Student: The target is pyrrolidone-carboxylate peptidase from Pectobacterium atrosepticum.

Target sequence: MKTVLITAFEPFEGEAINPSWEAVKDLHQREVGGVRVVACRLSCVFDLSLDQLYRAIAEWQPEVVIAVGQAGGRADISVERVAININDARIADNRGNQPIDTPVVEKGPAAYFSTLPVKALVQALHVAGIPASVSQTAGTFVCNHVMYGLLHQLHQQGDVVRGGFVHIPYSPEQAARHPGEPSMPTPLVTAALEVMIKQLLVQQVDVAITGGALH

Starting minibinder: MSFDDYYFKNKLPSLRRLGKKIIRFGKKTGKLEEYASVVAYMMEELYEDSGLSTSQVVAEVDALK

The predicted pose of the binder on its target:
């Protein structure tokens, strides 16, 4: 059975939960569209998060990796297009690291682009009635760090595994403590992830049919 | 306020600030044109949604250099 690895983050900035983990945790070991989903929670810590991600990739041998993180202030599912080779942390991570103007990967390229079909994923979410958009920046904190390092690793392994990053809003429970901020219920975020996984499987079926014709 | 005015008020100023950081990092590391092209790519995505012309994108990136 093919495996999709979905990662999320531990709570940070004194929050009791991270909505990314709350949305992802119940997908662990579930079957979605004929693939097994494996969920992994990453520390919100520069470098350690990537070590954990790389170990999860090695352990589960996934065909697709989707990293999920929270972006307060956003109202929709944001499918990230690009990660940049810059750490520039405005606040400390969960272990007190605050890298300023350092590369994610020494001597790496300036950017990596998602290998997920970002526009098709957003369209599938819209068809399902779920607010979504393509985002032009994952920032310069741990989320961008993870996205860049993920894509770098997958590129070093020959770009056989597809990967990308998805930002999600606050949960309603969190937004209750941040008046005026938008939110999305956790079950809807989980449903969005299932829609995205199914969309990725449809594209793989299309590729198999086309590949037969080319051979 | 039109949708274009809302967009410039809320998205473009943030992207300019990030773009300036990216360009400065490119200068520091001797990779100015590589990082400038990333900023241009980010702004071109806004062009499809916001109505920025190609010449406006070039001007925005050049101003950050």
């Amino acid at each position: 059975m093919k495996t999709v690895l979905i990662t999320a983050f531990e709570p940070f900035e004194g929050e009791a939960i991270n909505p990314s983990w709350e949305a992802v945790k119940d997908l662990h070991q579930r079957e979605v569209g004929g693939v097994r989903v494996v969920a992994c929670r990453l520390s919100c810590v520069f470098d350690l998060s990537l070590d954990q991600l790389y170990r999860a990739i090695a352990e589960w041998q996934p065909e697709v990796v989707i990293a999920v993180g929270q972006a307060g202030g956003r109202a929709d599912i944001s499918v990230e297009r690009v990660a940049i080779n810059i750490n520039d942390a405005r606040i400390a991570d969960n272990r007190g690291n605050q890298p300023i103007d350092t590369p994610v990967v020494e001597k790496g390229p300036a950017a990596y682009f998602s290998t997920l079909p970002v526009k098709a994923l957003v369209q599938a979410l819209h068809v399902a009635g779920i607010p979504a958009s393509v985002s032009q920046t994952a920032g310069t904190f741990v989320c961008n760090h993870v996205m860049y390092g993920l894509l770098h690793q997958l590129h070093q392994q020959g770009d056989v595994v597809r990967g990308g990053f998805v930002h999600i809003p606050y949960s309603p429970e969190q937004a209750a403590r941040h008046p005026g901020e938008p939110s999305m219920p956790t079950p809807l975020v989980t449903a969005a992830l299932e829609v995205m996984i199914k969309q990725l499987l449809v594209q793989q079926v299309d590729v198999a049919i086309t590949g037969g014709a080319l051979h | 306020m039109s949708f274009d005015d809302y967009y410039f008020k809320n998205k473009l100023p943030s992207l300019r600030r990030l773009g300036k950081k990216i360009i400065r990092f490119g200068k520091k590391t001797g990779k100015l044109e590589e990082y400038a092209s990333v900023v241009a790519y980010m702004m071109e995505e806004l062009y499809e949604d916001s109505g920025l012309s190609t010449s406006q994108v070039v001007a925005e990136v050049d101003a950050l250099k």

All structures and outcomes here are computed predictions rather than measurements, so real binding may differ.

What does E48W do in the binder?

Tutor: E48W leaves predicted binding essentially unchanged, so the starting sequence remains the working design. Glu48, on the binder's second helix, forms a salt bridge with the target's Lys119. Tryptophan gives up the charge pairing and rests against that lysine instead. Either the new packing compensates, or the salt bridge contributes little.

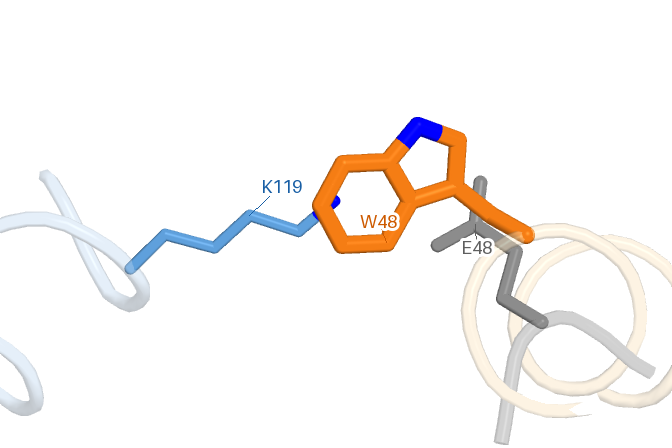
E48W beside the target's Lys119, with the old side chain in gray, the new one in orange and target residues in blue. The close-ups each come from a single predicted structure, whose polar contacts are dashed; the text counts only contacts that most of the models share.

Student: How about K21N+Y41G?

Tutor: This mutant ranks lower and is set aside. On the binder's first helix, Lys21 pairs with the target's Asp88. On the second, Tyr41 hydrogen-bonds to the target's Arg81 and lies against both Arg81 and Phe113. Neither replacement keeps a lasting contact: asparagine is short and neutral, and glycine has no side chain. Either loss could explain the drop, as could glycine's tendency to loosen a helix.

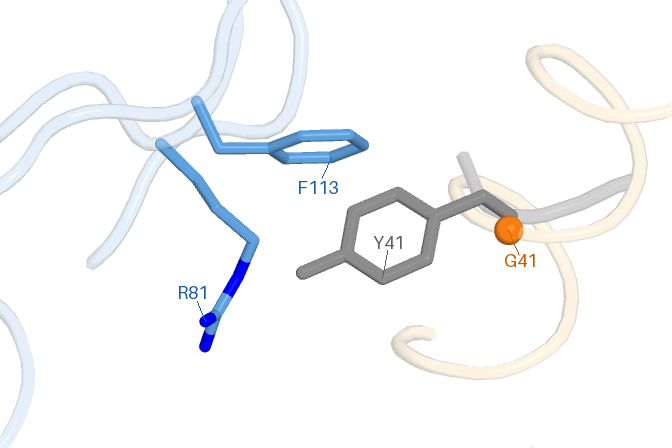
Y41G with the target's Arg81 and Phe113.

Student: What happens with K31Q?

Tutor: It ranks about level with the working design and is not kept. Lys31, in the binder's second helix, donates a hydrogen bond to the backbone of the target's Gly108, whereas the shorter glutamine only grazes that residue. The bond seems dispensable, though new contacts elsewhere, including binder Glu34 against target Pro109, may offset its loss.

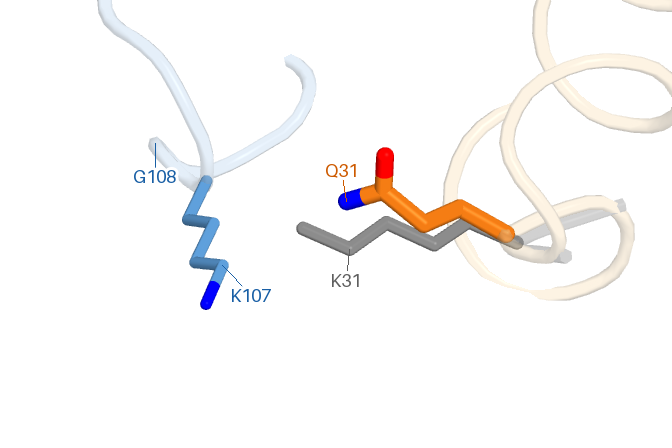
K31Q near the target's Lys107 and Gly108.

Student: And E48Y?

Tutor: The predicted effect is neutral, so Glu48 stays. Tyrosine loses the salt bridge to the target's Lys119 and finds no steady partner. The binder also shifts, bringing its Met1 against the target's Phe9 and Cys44. Together with the tryptophan result, this suggests that the complex depends little on that salt bridge.

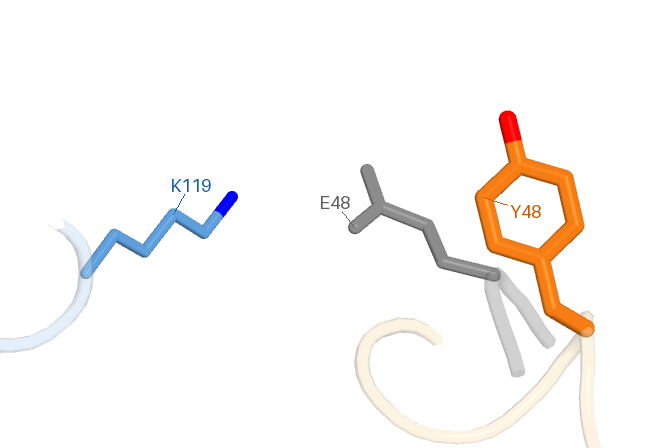
E48Y with the target's Lys119.

Student: What does E34V do?

Tutor: E34V is predicted to destabilize the complex severely, and it is discarded. The binder's Glu34, on the second helix, sits against Ala110 in a target loop and hydrogen-bonds to its backbone. Valine's side chain cannot make that bond, and its branched shape suits a helix less well. The mutant has no reliable placement on the target, so its contacts cannot be read, but the glutamate plausibly acts as an anchor.

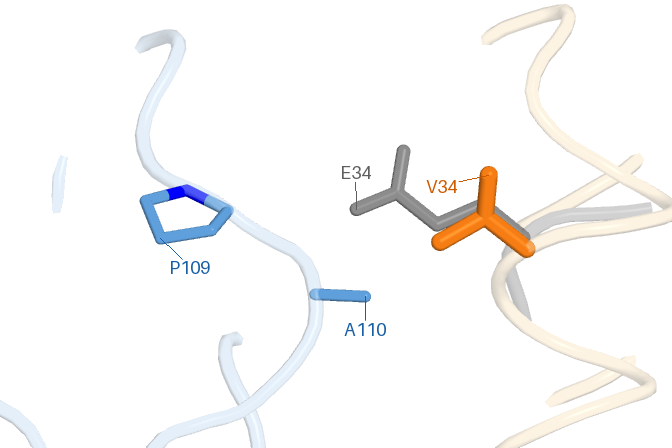
E34V beside the target's Pro109 and Ala110.

Student: How does M42T+L46Q fare?

Tutor: It is inferior by the score and is not carried forward. Both changes lie on the binder's second helix. Met42 nestles against Val82 on a target strand, which the smaller threonine hardly reaches. At binder position 46, leucine and glutamine alike just brush the target's Gln136. The binder also shifts, and its Val38 leaves the target's Ala110. Lost hydrophobic packing at position 42 is a reasonable explanation, although the two changes cannot be separated.

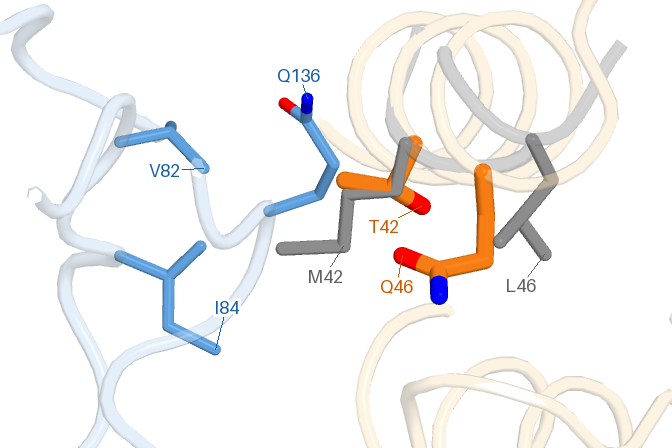
M42T+L46Q with the target's Val82, Ile84 and Gln136.

Student: What about E45Y?

Tutor: Predicted binding is about the same, and the working design stands. Glu45, on the binder's second helix, only skims the target's Arg81 and Gln136. The tyrosine ring lies against both and also reaches the target's Lys119 and Val134. Meanwhile, the binder's Lys21 and Glu48 lose their salt bridges, while its Arg24 pairs with the target's Asp88 and Asp101. These gains and losses may cancel, so more contact at one position need not mean a better design.

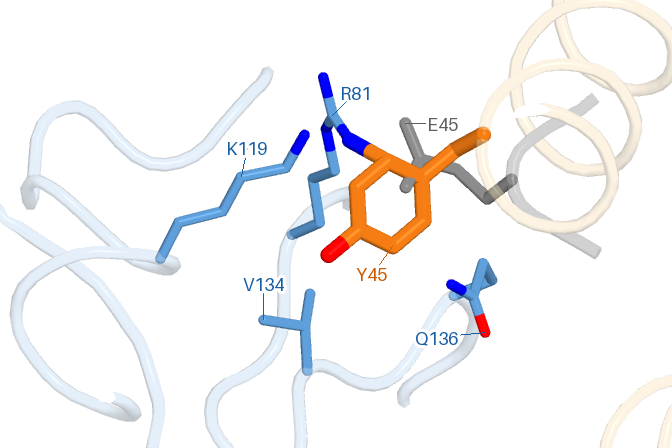
E45Y among the target's Arg81, Lys119, Val134 and Gln136.

Student: What comes of V38S+M42H?

Tutor: The predicted effect is strongly negative, so both changes are dropped. In the working design, the second helix sets Val38 against the target's Ala110 and Ala111, and Met42 against its Val82. With serine and histidine, the binder has no dependable docked position. Polar groups probably suit this nonpolar patch poorly, since burying them sheds water without supplying new partners. Neither change can be blamed individually.

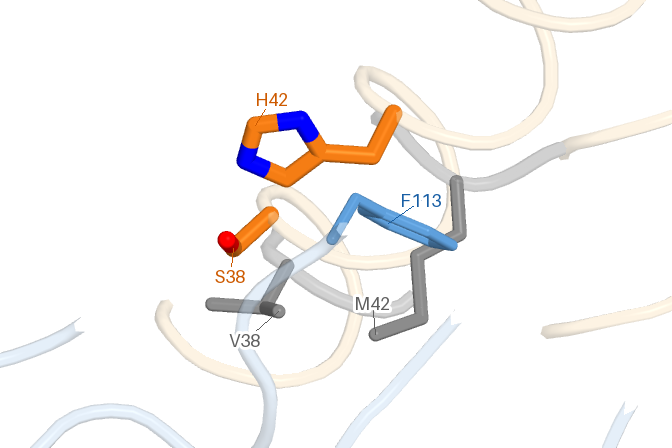
V38S+M42H with the target's Phe113, the old binder overlaid on the new pose.

Student: And F3D+F8L?

Tutor: This mutant ranks higher and becomes the working design. Both positions are on the binder's first helix, and neither holds a lasting target contact before or after, so direct contacts do not explain the gain. Further along that helix, Lys11 now hydrogen-bonds to the target's Ser133, Leu15 meets its Thr137, and Lys21 hydrogen-bonds to its Thr140. One or both changes may help the helix settle against the target.

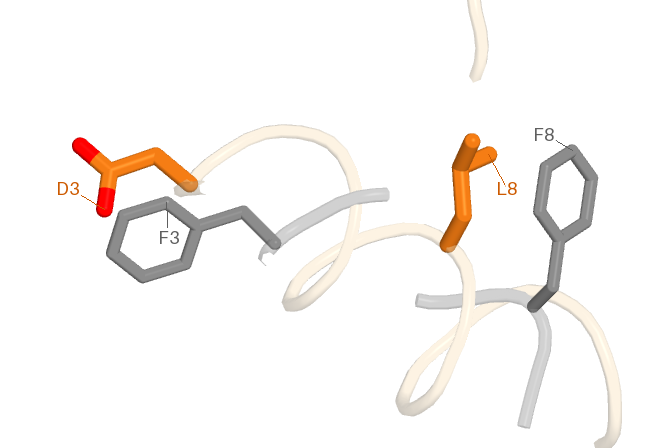
F3D+F8L, with no target residue near enough to be drawn.

Student: What does K31R do on that background?

Tutor: Predicted binding is improved, and Arg31 joins the working design. On this background the binder's Lys31 only grazes the target's Gly108, whereas arginine hydrogen-bonds to its backbone. Arginine's longer reach and additional donors may suit a loop carbonyl. The gain comes even though binder Arg24 loses a salt bridge with target Asp88.

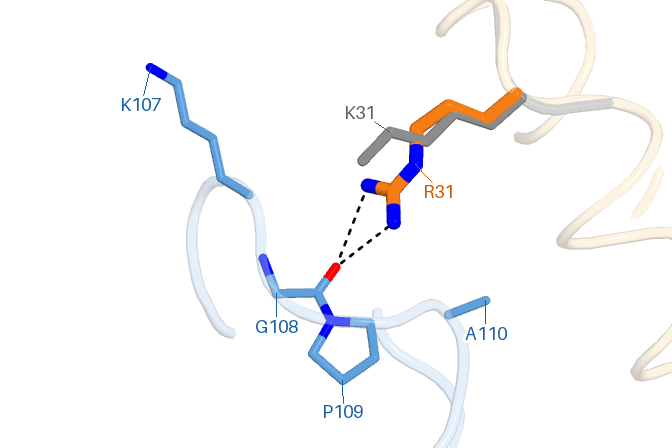
K31R beside the target's Lys107, Gly108, Pro109 and Ala110.

Student: How about F25H+L46F?

Tutor: The pair is predicted to destabilize the complex and is left out. Phe25, on the binder's first helix, covers the target's Ile86, Asp101, Thr102 and Pro103. The more polar histidine adds a hydrogen bond to Asp101 but loses Pro103. The binder's Phe46, like the leucine before it, scarcely meets the target's Gln136. Binder residues Lys11, Leu15 and Lys21 also lose contacts with the target's Ser133, Thr137 and Thr140, respectively, so a less well seated first helix may be responsible.

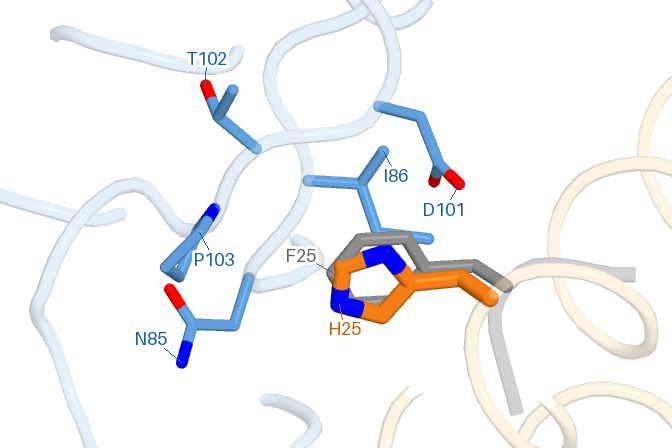
F25H with the target's Ile86, Asp101, Thr102 and Pro103.

Student: What happens with R31N?

Tutor: It is about equal by the score, so Arg31 is retained. The short asparagine loses the bond to the target's Gly108, while elsewhere the binder's Val38, Glu48 and Gly51 gain contacts with the target's Ala110, Leu214 and Ala213, respectively. Those may compensate, but glutamine and asparagine both give up the bond at no clear cost, so it cannot confidently explain arginine's advantage over lysine.

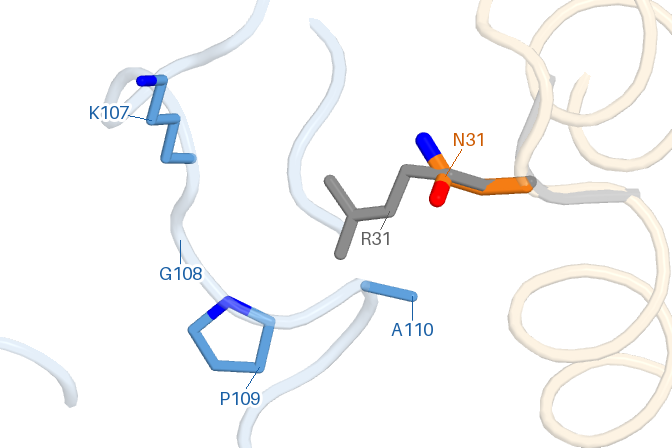
R31N near the target's Lys107, Gly108, Pro109 and Ala110.

Student: What is the effect of S2D+I22M?

Tutor: That mutant is superior by the score, and both changes enter the working design. Binder position 2, in a loop, has no steady target contact as either residue. On the first helix, Met22 lies against the target's Ile84 and Ile86, just as isoleucine does. Elsewhere, binder Asp49 gains a salt bridge to target Arg81, while the binder's Glu45 and Glu48 lose their polar links to the target's Gln136 and Lys119. Flexible methionine may fit the hydrophobic patch better, or aspartate may steady the start of the helix. The contacts do not settle which.

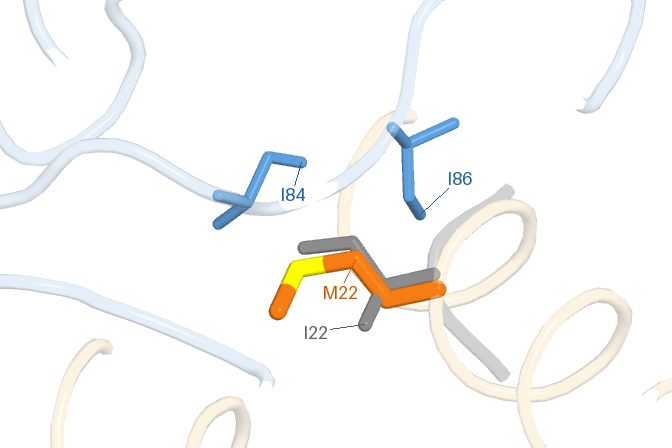
I22M against the target's Ile84 and Ile86.

Student: And F25H+L46F on this working design?

Tutor: Here predicted binding is roughly unchanged, and the pair is not adopted. The binder's His25 again hydrogen-bonds to the target's Asp101, now losing both Thr102 and Pro103, and its Phe46 still only brushes the target's Gln136. Binder Lys11 loses its bonds to the target's Ser133 and Val134, but binder Leu15 and Lys21 keep their contacts. That may be why the same changes cost less on this background.

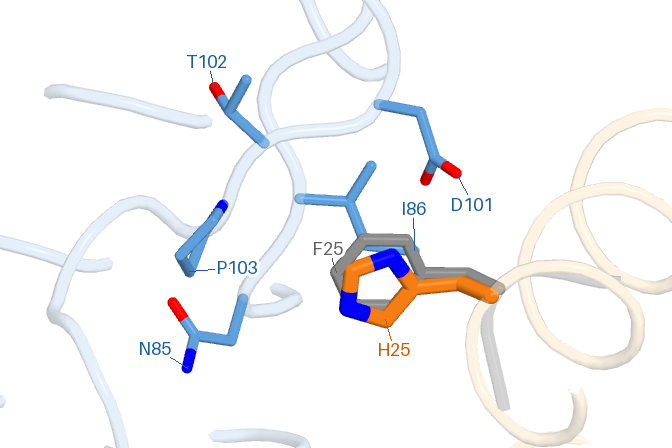
F25H beside the target's Asn85, Ile86, Asp101, Thr102 and Pro103.

Student: Which design comes out best overall?

Tutor: The one carrying S2D+F3D+F8L+I22M+K31R. It ranks far higher than the start, and its interface is predicted with confidence.

Final sequence: MDDDDYYLKNKLPSLRRLGKKMIRFGKKTGRLEEYASVVAYMMEELYEDSGLSTSQVVAEVDALK

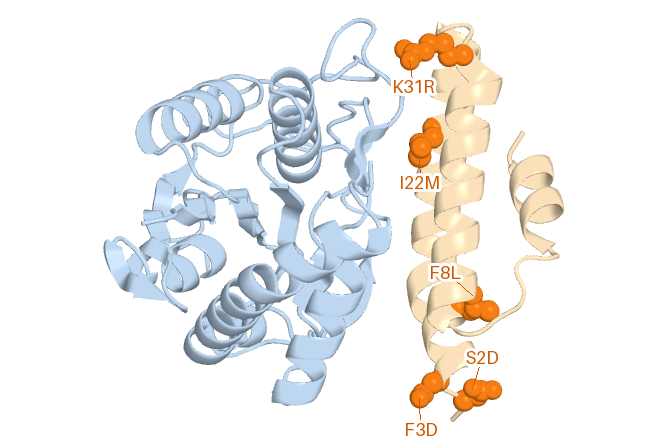
The whole final complex, with the target in pale blue, the binder in pale orange and the side chains that differ from the start as orange spheres.

Student: So what does this target want from a binder?

Tutor: The predictions favor two helices presenting a hydrophobic face with polar contacts around it. On the binder's first helix, Leu15, Leu18, Met22 and Phe25 supply nonpolar bulk over the target's Thr137, Ile84, Ile86 and Pro103. On the second, aromatic Tyr35 and Tyr41 meet the target's Ile86 and Phe113, while nonpolar Val38 and Met42 cover its Ala111 and Val82.

Among the binder's polar residues, the clearest case is for Glu34, bonded to the backbone of the target's Ala110. The best design also offers Lys21 to the target's Asp88, Arg31 to its Gly108, and acidic Glu45 and Asp49 to its Arg81. Binder positions 31, 45 and 48 tolerate some substitution, and changes away from the interface, as at positions 3 and 8 together, can help.

The predictions argue against valine at binder position 34, polar residues at 38 and 42 together, and trimming 21 and 41 together. Aromatic bulk at 45 or 48 brings no expected gain.